# Mutating a minibinder against a Streptomyces termitum isomerase

The target is an isomerase from Streptomyces termitum, or possibly one domain of it.

Target sequence: MPQIAVDHSAPLDRRGFALALHALLAEATGVPAAACTTRFRRVEEAFTGTGTAERAVAHVDIVLRYGRHDDAKRRISKAVLALLRGHLAPPGDARLSVEIRDFENSYVEG

Starting binder sequence: SIEEEIKEELEELLERLEEEGEDDEDVEIAIMIFRAFEKAKGNPKYALRAVVGYANTFGSEAIAEFIGEFMEKNGMTEEEFKEFLKEN

Folding the sequences together gives this model.
Amino acid sequence: MPQIAVDHSAPLDRRGFALALHALLAEATGVPAAACTTRFRRVEEAFTGTGTAERAVAHVDIVLRYGRHDDAKRRISKAVLALLRGHLAPPGDARLSVEIRDFENSYVEG
Amino acid sequence: SIEEEIKEELEELLERLEEEGEDDEDVEIAIMIFRAFEKAKGNPKYALRAVVGYANTFGSEAIAEFIGEFMEKNGMTEEEFKEFLKEN
Repeated sequence: MPQIAVDHSAPLDRRGFALALHALLAEATGVPAAACTTRFRRVEEAFTGTGTAERAVAHVDIVLRYGRHDDAKRRISKAVLALLRGHLAPPGDARLSVEIRDFENSYVEG
Repeated sequence: SIEEEIKEELEELLERLEEEGEDDEDVEIAIMIFRAFEKAKGNPKYALRAVVGYANTFGSEAIAEFIGEFMEKNGMTEEEFKEFLKEN
């Protein structure tokens, strides 16, 4: 039921990241790792700030069932950011970001 | 192998951190990261990269101390450690 999307242009060990992420979310939330879905989308180009050259990026969007305190979500986000940096392959200077959101009541899955 | 040695050192450190009952948020997050890599059977060097990256991003004396202990135990200078982390 956790739904994760990763948008990235930075080279990333996708499978290694997804497995570690699902294990981390299971530890942090009590939801089984098997219930997690991570999708990867390749970013063709990314420009940041006032730079004229492309910069490598990766953004992780995580949607969970509601009810967690903001502090708990922030701690998970920090851990996920660290996981993301650890799976850059090769390591490098990329702009990384993570957000956790709650599902709307309309969410269903099959 | 080097991977197995790192894994064993990280497991020992994780046990120490858990036994000490740390109330430090950064230590709690580091433990969460290490447990995730252990359960996923992930590359322990990636776990170390993640924790080093965490310390560089958020600044943590506790995590910096852990990194320093790891370097000392393995006889690494900072330069050697940075190269070690870049290697797969």

Every structure and every effect on binding described here was predicted by computation, and none was measured.

## Polar positions on and beside binder helices 2 and 3

The first design, R35->A/T57->F, ranked far worse than the starting binder. On helix 2, R35 had formed a salt bridge with target E27, which alanine could only rest against. On helix 3, F57 made fuller contact with target L81 than threonine had. Binder E25 also gained a bridge to target R74, while binder Y46 left target D13 and H87. Losing the E27 bridge may have been costly, but neither mutation was tested alone.

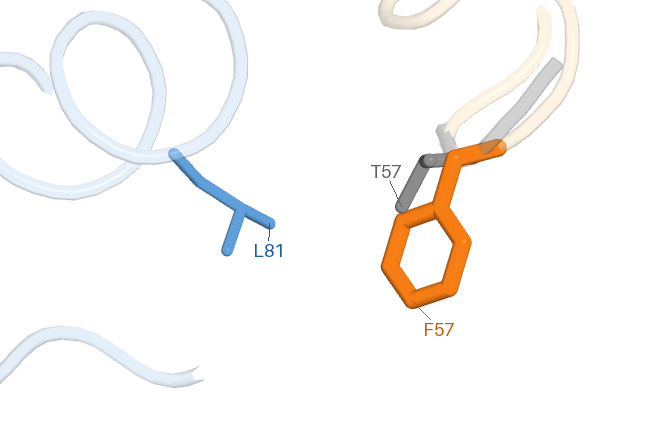
T57->F beside target L81, with the old side chain in gray, the new one in orange and target residues in blue. The close-ups each come from a single predicted structure, whose polar contacts are dashed; the text follows the consensus of the predictions, so the two can differ.

D24->T, in a binder loop, scored below the incumbent, which was still the starting sequence. Neither side chain made lasting contact with the target. Elsewhere, binder E28 gained a salt bridge to target R75, but Y46 again lost D13 and H87. Any effect was presumably indirect, perhaps through the way this loop leads into helix 2.

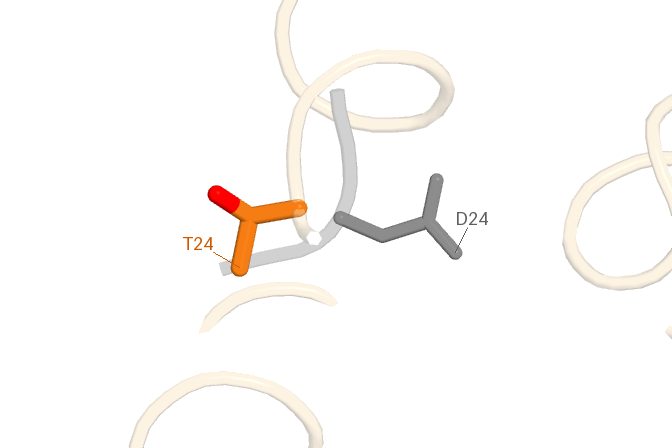
D24->T, with no target residue near enough to draw.

R49->A on helix 3 brought a large predicted loss. The arginine had lain against P91 in a target loop, and alanine was too short to get there. Binder A40 also lost target L19, and Y46 lost D13. The long side chain may have helped seat this whole end of the interface.

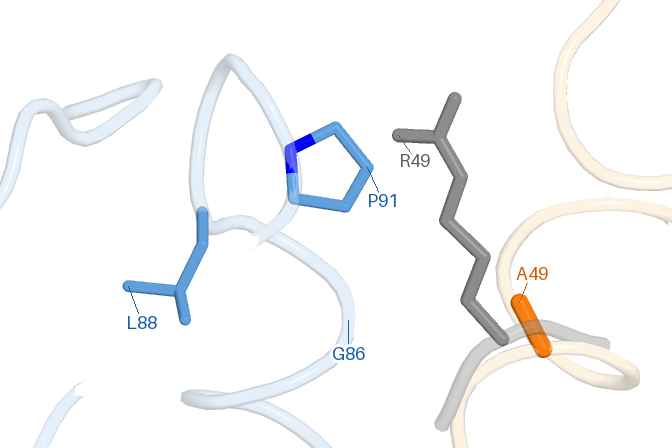
R49->A near target G86, L88 and P91.

V51->I/T57->D, both on helix 3, was predicted to strengthen binding and became the incumbent. T57 had only grazed target L81, whereas D57 formed a salt bridge with target R85. Binder I33 also picked up target A82. Position 51 stayed out of the interface with either side chain. The new charge pair is the most visible explanation, although isoleucine could have contributed through packing within the binder. Both mutations were carried forward.

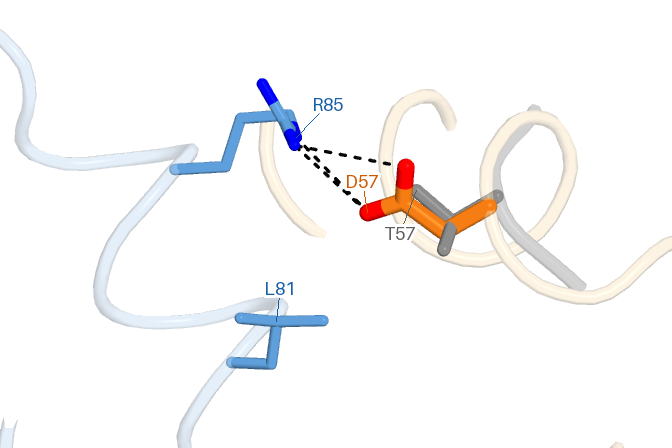
T57->D alongside target L81 and R85.

With E25->L on helix 2, the design ranked worse than the new incumbent. The glutamate had been bridging target R74 and K78 while lying against R75. Leucine kept the R75 contact but had no charge to offer, which suggests that this basic patch favors an acidic partner.

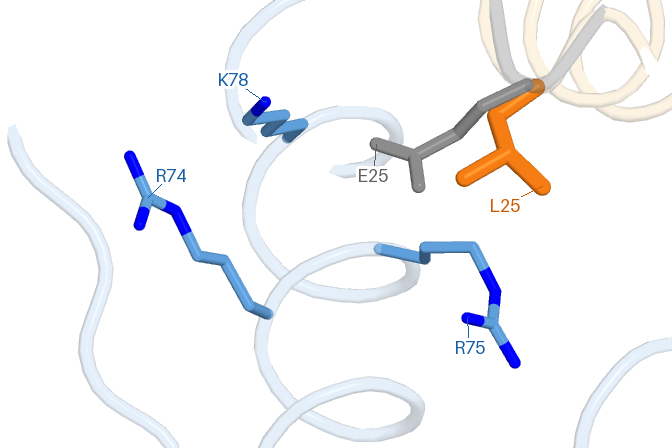
E25->L facing target R74, R75 and K78.

## The contact faces of helices 2 and 3

A40->G was predicted to weaken binding. The alanine methyl on helix 2 had nestled against target L19 and A20, and glycine merely brushed L19 and A23. Binder A36 also lost target A23, and Y46 lost target G86. Glycine removes a little nonpolar surface and makes a helix more flexible, and either could explain the result.

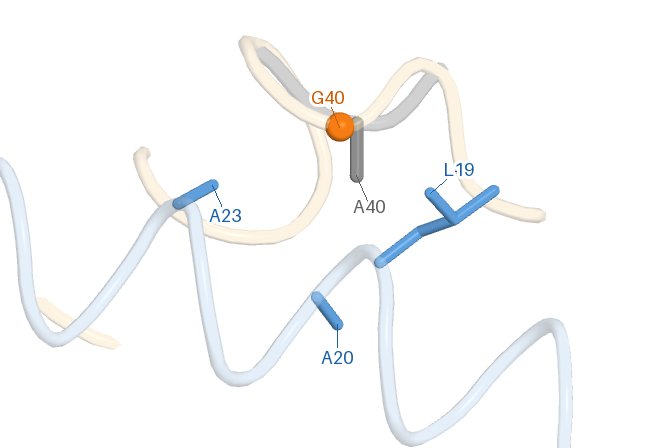
A40->G next to target L19, A20 and A23.

Y46->F on helix 3 also scored below the incumbent. Tyrosine had sat against target D13, G86 and H87, but phenylalanine only skimmed them. The two differ by just a hydroxyl, so its reach or polarity probably suited this partly polar spot, although no specific hydrogen bond was identified.

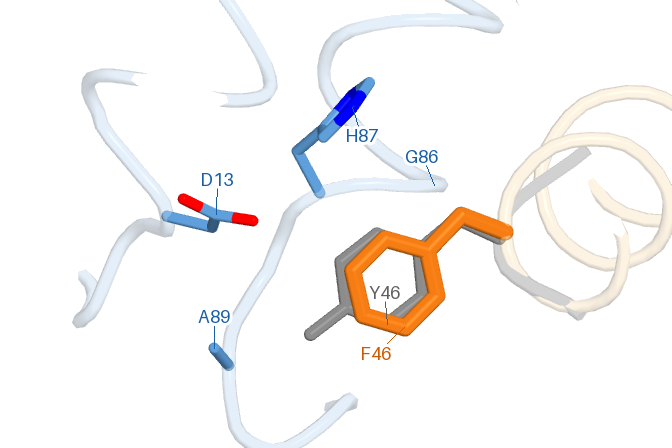
Y46->F among target D13, G86, H87 and A89.

For I29->W on helix 2, the predicted loss was large. Isoleucine had fitted against target R75, K78 and A79. Tryptophan kept R75 and A79 and reached target A28 and I76, but gave up K78. The salt bridge from binder E25 to K78 disappeared too, as did the contact between I33 and A82. The ring apparently found new neighbors at the expense of the existing fit.

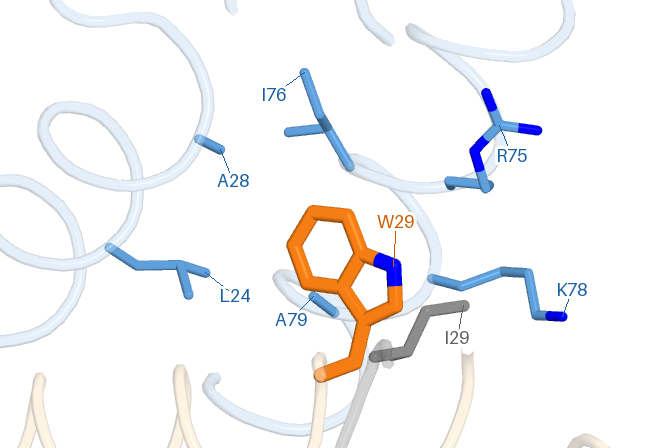
W replacing I in the I29->W mutation, near target A28, R75, I76, K78 and A79.

R49->Y ranked far worse than the incumbent. Tyrosine preserved the contact with target P91 and added R85 and G86, but binder Y46 lost D13 and G86, and A36 lost A23. Reaching P91 was evidently not enough. As with alanine here, replacing the arginine seemed to unsettle the nearby Y46.

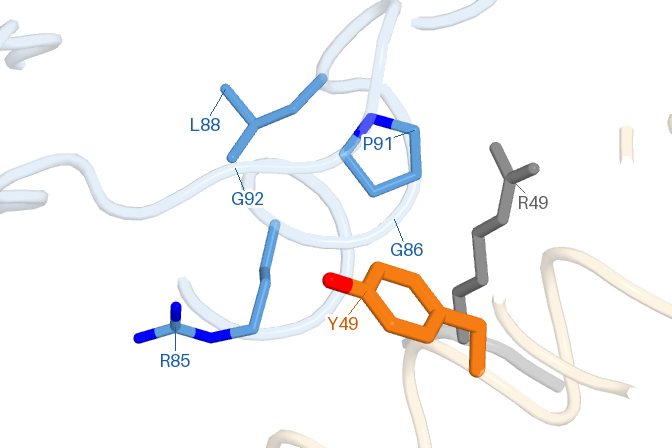
R49->Y beside target R85, G86 and P91.

I33->W, in the middle of helix 2, was predicted to weaken binding considerably. Like isoleucine, tryptophan touched target A79 and A82, and it added a hydrogen bond to the backbone of A79. Binder M32 also gained target A28. These contacts don't explain the result, though a bulky ring may be hard to accommodate where the two proteins approach so closely.

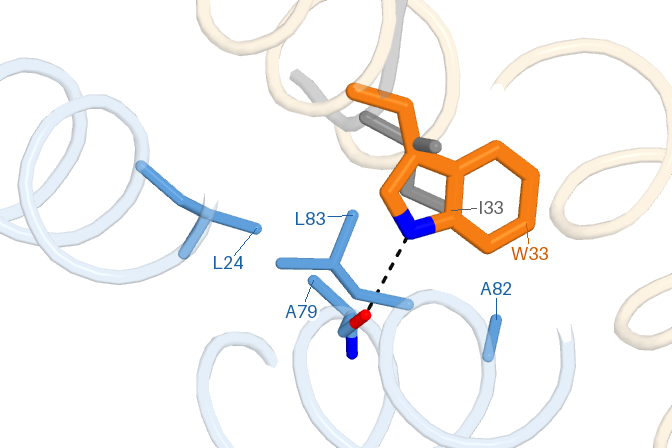
I33->W near target L24, A79, A82 and L83.

The double mutant I29->L/A40->L scored far below the incumbent. L29 held on to target R75 and K78 but lost A79, while L40 added target A23 to the L19 and A20 that alanine had touched. Elsewhere, binder I33 lost A82, F37 lost H87 and Y46 lost D13. The larger residue at 40 may have propped the surfaces apart, or leucine may have been the wrong shape at 29. This design could not separate the two.

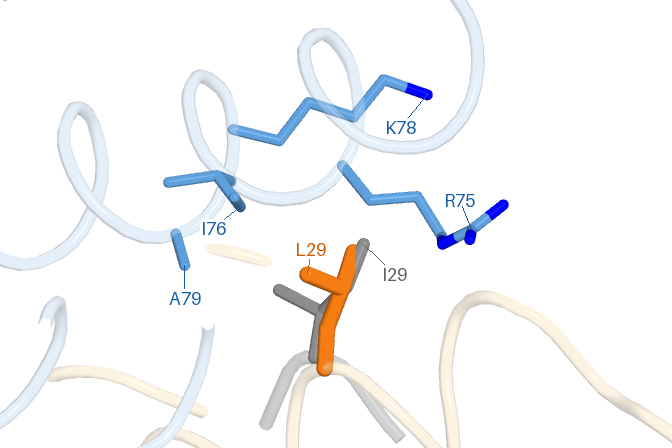
I29->L facing target R75, I76, K78 and A79.

F37->Y on helix 2 gave a large predicted loss. The ring still lay against target L83 and H87, and tyrosine gained a hydrogen bond to H87. However, binder I33 lost A82, Y46 lost G86 and R49 lost P91. Making room for the hydroxyl may have shifted the binder enough to outweigh the new bond.

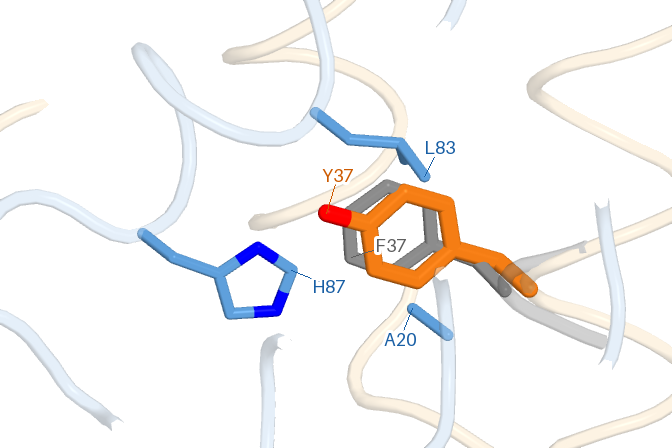
F37->Y near target A20, L83 and H87.

R49->I likewise ranked far worse. The short, branched side chain fell away from target P91, and Y46 again lost D13 and G86. Along helix 2, binder A36 traded target A23 for L83. Small, aromatic and branched replacements had now all cost Y46 its D13 contact, pointing to some combination of arginine's length, flexibility and charge as important.

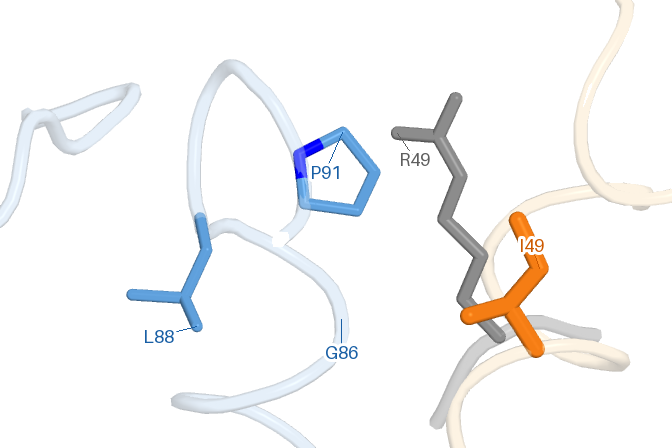
R49->I near target G86, L88 and P91.

A40->G/A50->P was predicted to weaken binding substantially. G40 lost the contacts with target L19 and A20. A50 had sat against target A82, whereas proline made only glancing contact with A82, L83 and G86. Binder I33 and Y46 lost partners as well. Since A40->G alone had given a milder loss on the same incumbent, proline probably added damage, as expected of a residue that breaks the backbone hydrogen bonding of a helix.

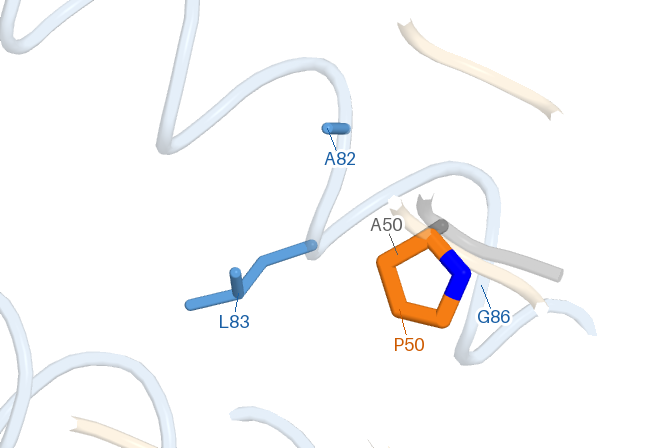
A50->P opposite target A82, L83 and G86.

A36->S/D57->G scored well below the incumbent, another large predicted loss. Serine kept alanine's contacts with target A23 and L24 but put a hydroxyl on that nonpolar surface. Glycine removed the salt bridge to target R85 and probably loosened helix 3. Binder F37 also came away from L83 and H87, and I33 from A82. Either mutation could have been responsible.

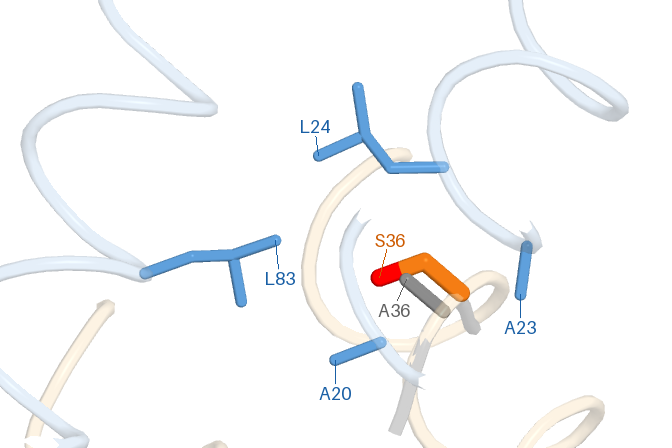
A36->S beside target A20, A23, L24 and L83.

## The middle of helix 2

F34->L ranked better and took over as the incumbent, joining V51->I and T57->D. Neither phenylalanine nor leucine had a stable contact with the target. Nearby, binder M32 gained target I76 and A79, and E28 formed a salt bridge with R75. In exchange, binder K39 lost its bridge to target E27, and Y54 lost A82. A smaller side chain may have let helix 2 settle differently within the binder. The E28 bridge had also appeared in several designs that ranked worse, so it was unlikely to be the whole explanation.

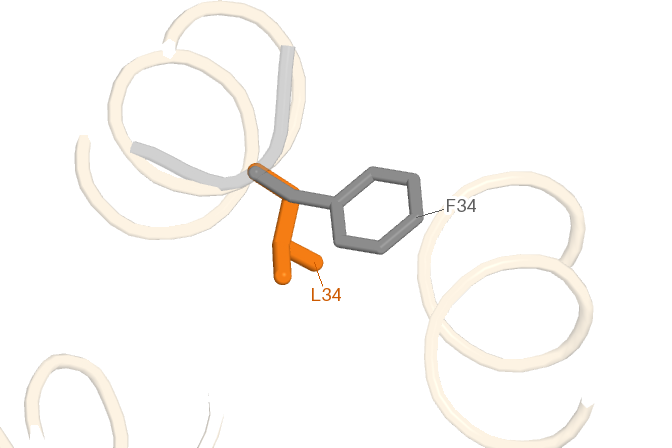
F34->L, with no target residue close enough to be shown.

F37->M scored about level with the incumbent and was not kept. Methionine covered target L83 and H87 just as phenylalanine had. Together with the tyrosine result, this suggests that the site favors a nonpolar side chain of suitable size, with no need for an aromatic ring.

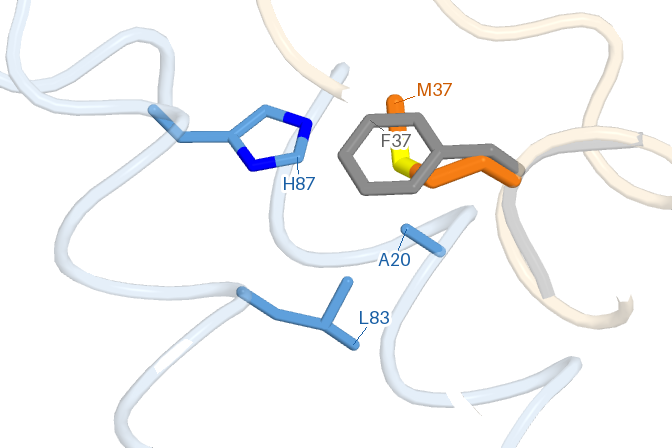
F37->M near target A20, L83 and H87.

## Binder loops and helix 5

E87->Q, in a loop at the binder's C-terminus, left the ranking essentially unchanged, and the incumbent stayed. Neither residue engaged the target, and the only contact lost was between binder K39 and target A23. The charge at this position seemed to matter little.

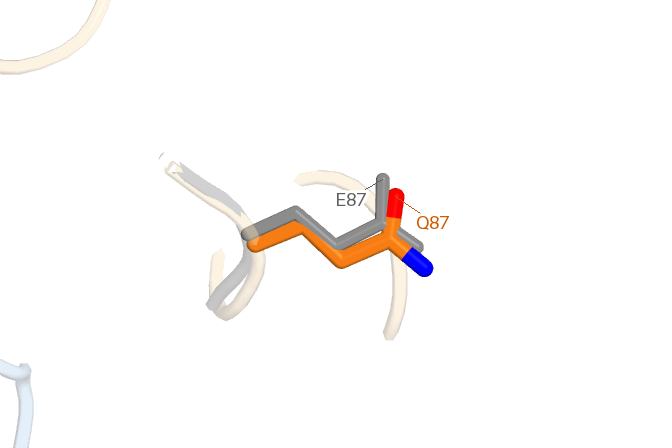
E87->Q, with no target residue within drawing distance.

G42->A/K86->A came out as a predicted loss. Binder position 42, in a loop, stayed clear of the target, and position 86, on helix 5, only grazed target P91 before and after. K39 even regained its salt bridge with target E27, so the contacts offer no explanation. Glycine may have allowed a turn that alanine strains, but the mutations were not tested separately.

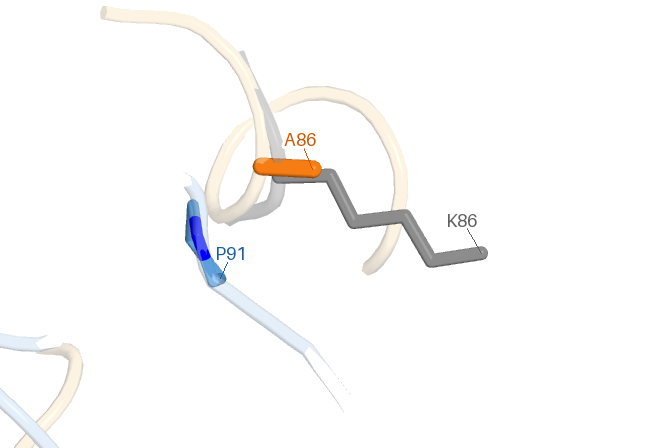
K86->A near target P91.

## What this target wants from a binder

The best design overall carried F34->L/V51->I/T57->D. It ranked far better than the start, and its interface was predicted with confidence.

Final binder sequence: SIEEEIKEELEELLERLEEEGEDDEDVEIAIMILRAFEKAKGNPKYALRAIVGYANDFGSEAIAEFIGEFMEKNGMTEEEFKEFLKEN

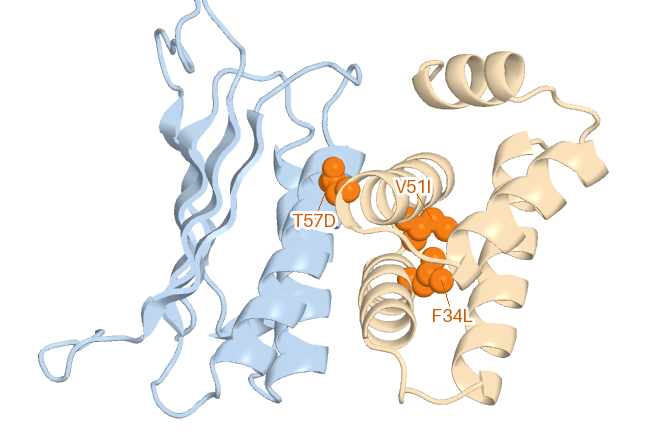
The whole final complex, with the target in pale blue, the binder in pale orange and the side chains that differ from the start as orange spheres.

The predictions favor a closely fitted nonpolar center, supplied mainly by binder helix 2. Isoleucines at 29 and 33 covered the target helix around A79, helped by M32, and phenylalanine or methionine at 37 covered L83 and H87. Alanines at 36, 40 and 50 sat against target L24, L19/A20 and A82 respectively, although only position 40 was mutated alone. Binder Y54 and F58 lay against target K78, with F58 also reaching L81.

Around that center, the predictions favor complementary charges: binder E25 with target K78, E28 with R75, D57 with R85, and R35 with E27. The clearest evidence was for E25, since 35 and 57 changed only in pairs and 28 was never mutated. At the target's loops, the predictions favor tyrosine at binder position 46 and arginine at 49. Positions off the interface also deserve attention, as leucine at 34 gave a predicted gain without touching the target.

The predictions argue against tryptophan at 29 or 33, tyrosine at 37, glycine at 40 and probably proline at 50, as well as against removing the charge at 25 or replacing R49. Extra contacts and new hydrogen bonds often came with a worse ranking, usually when neighboring binder residues lost their own partners.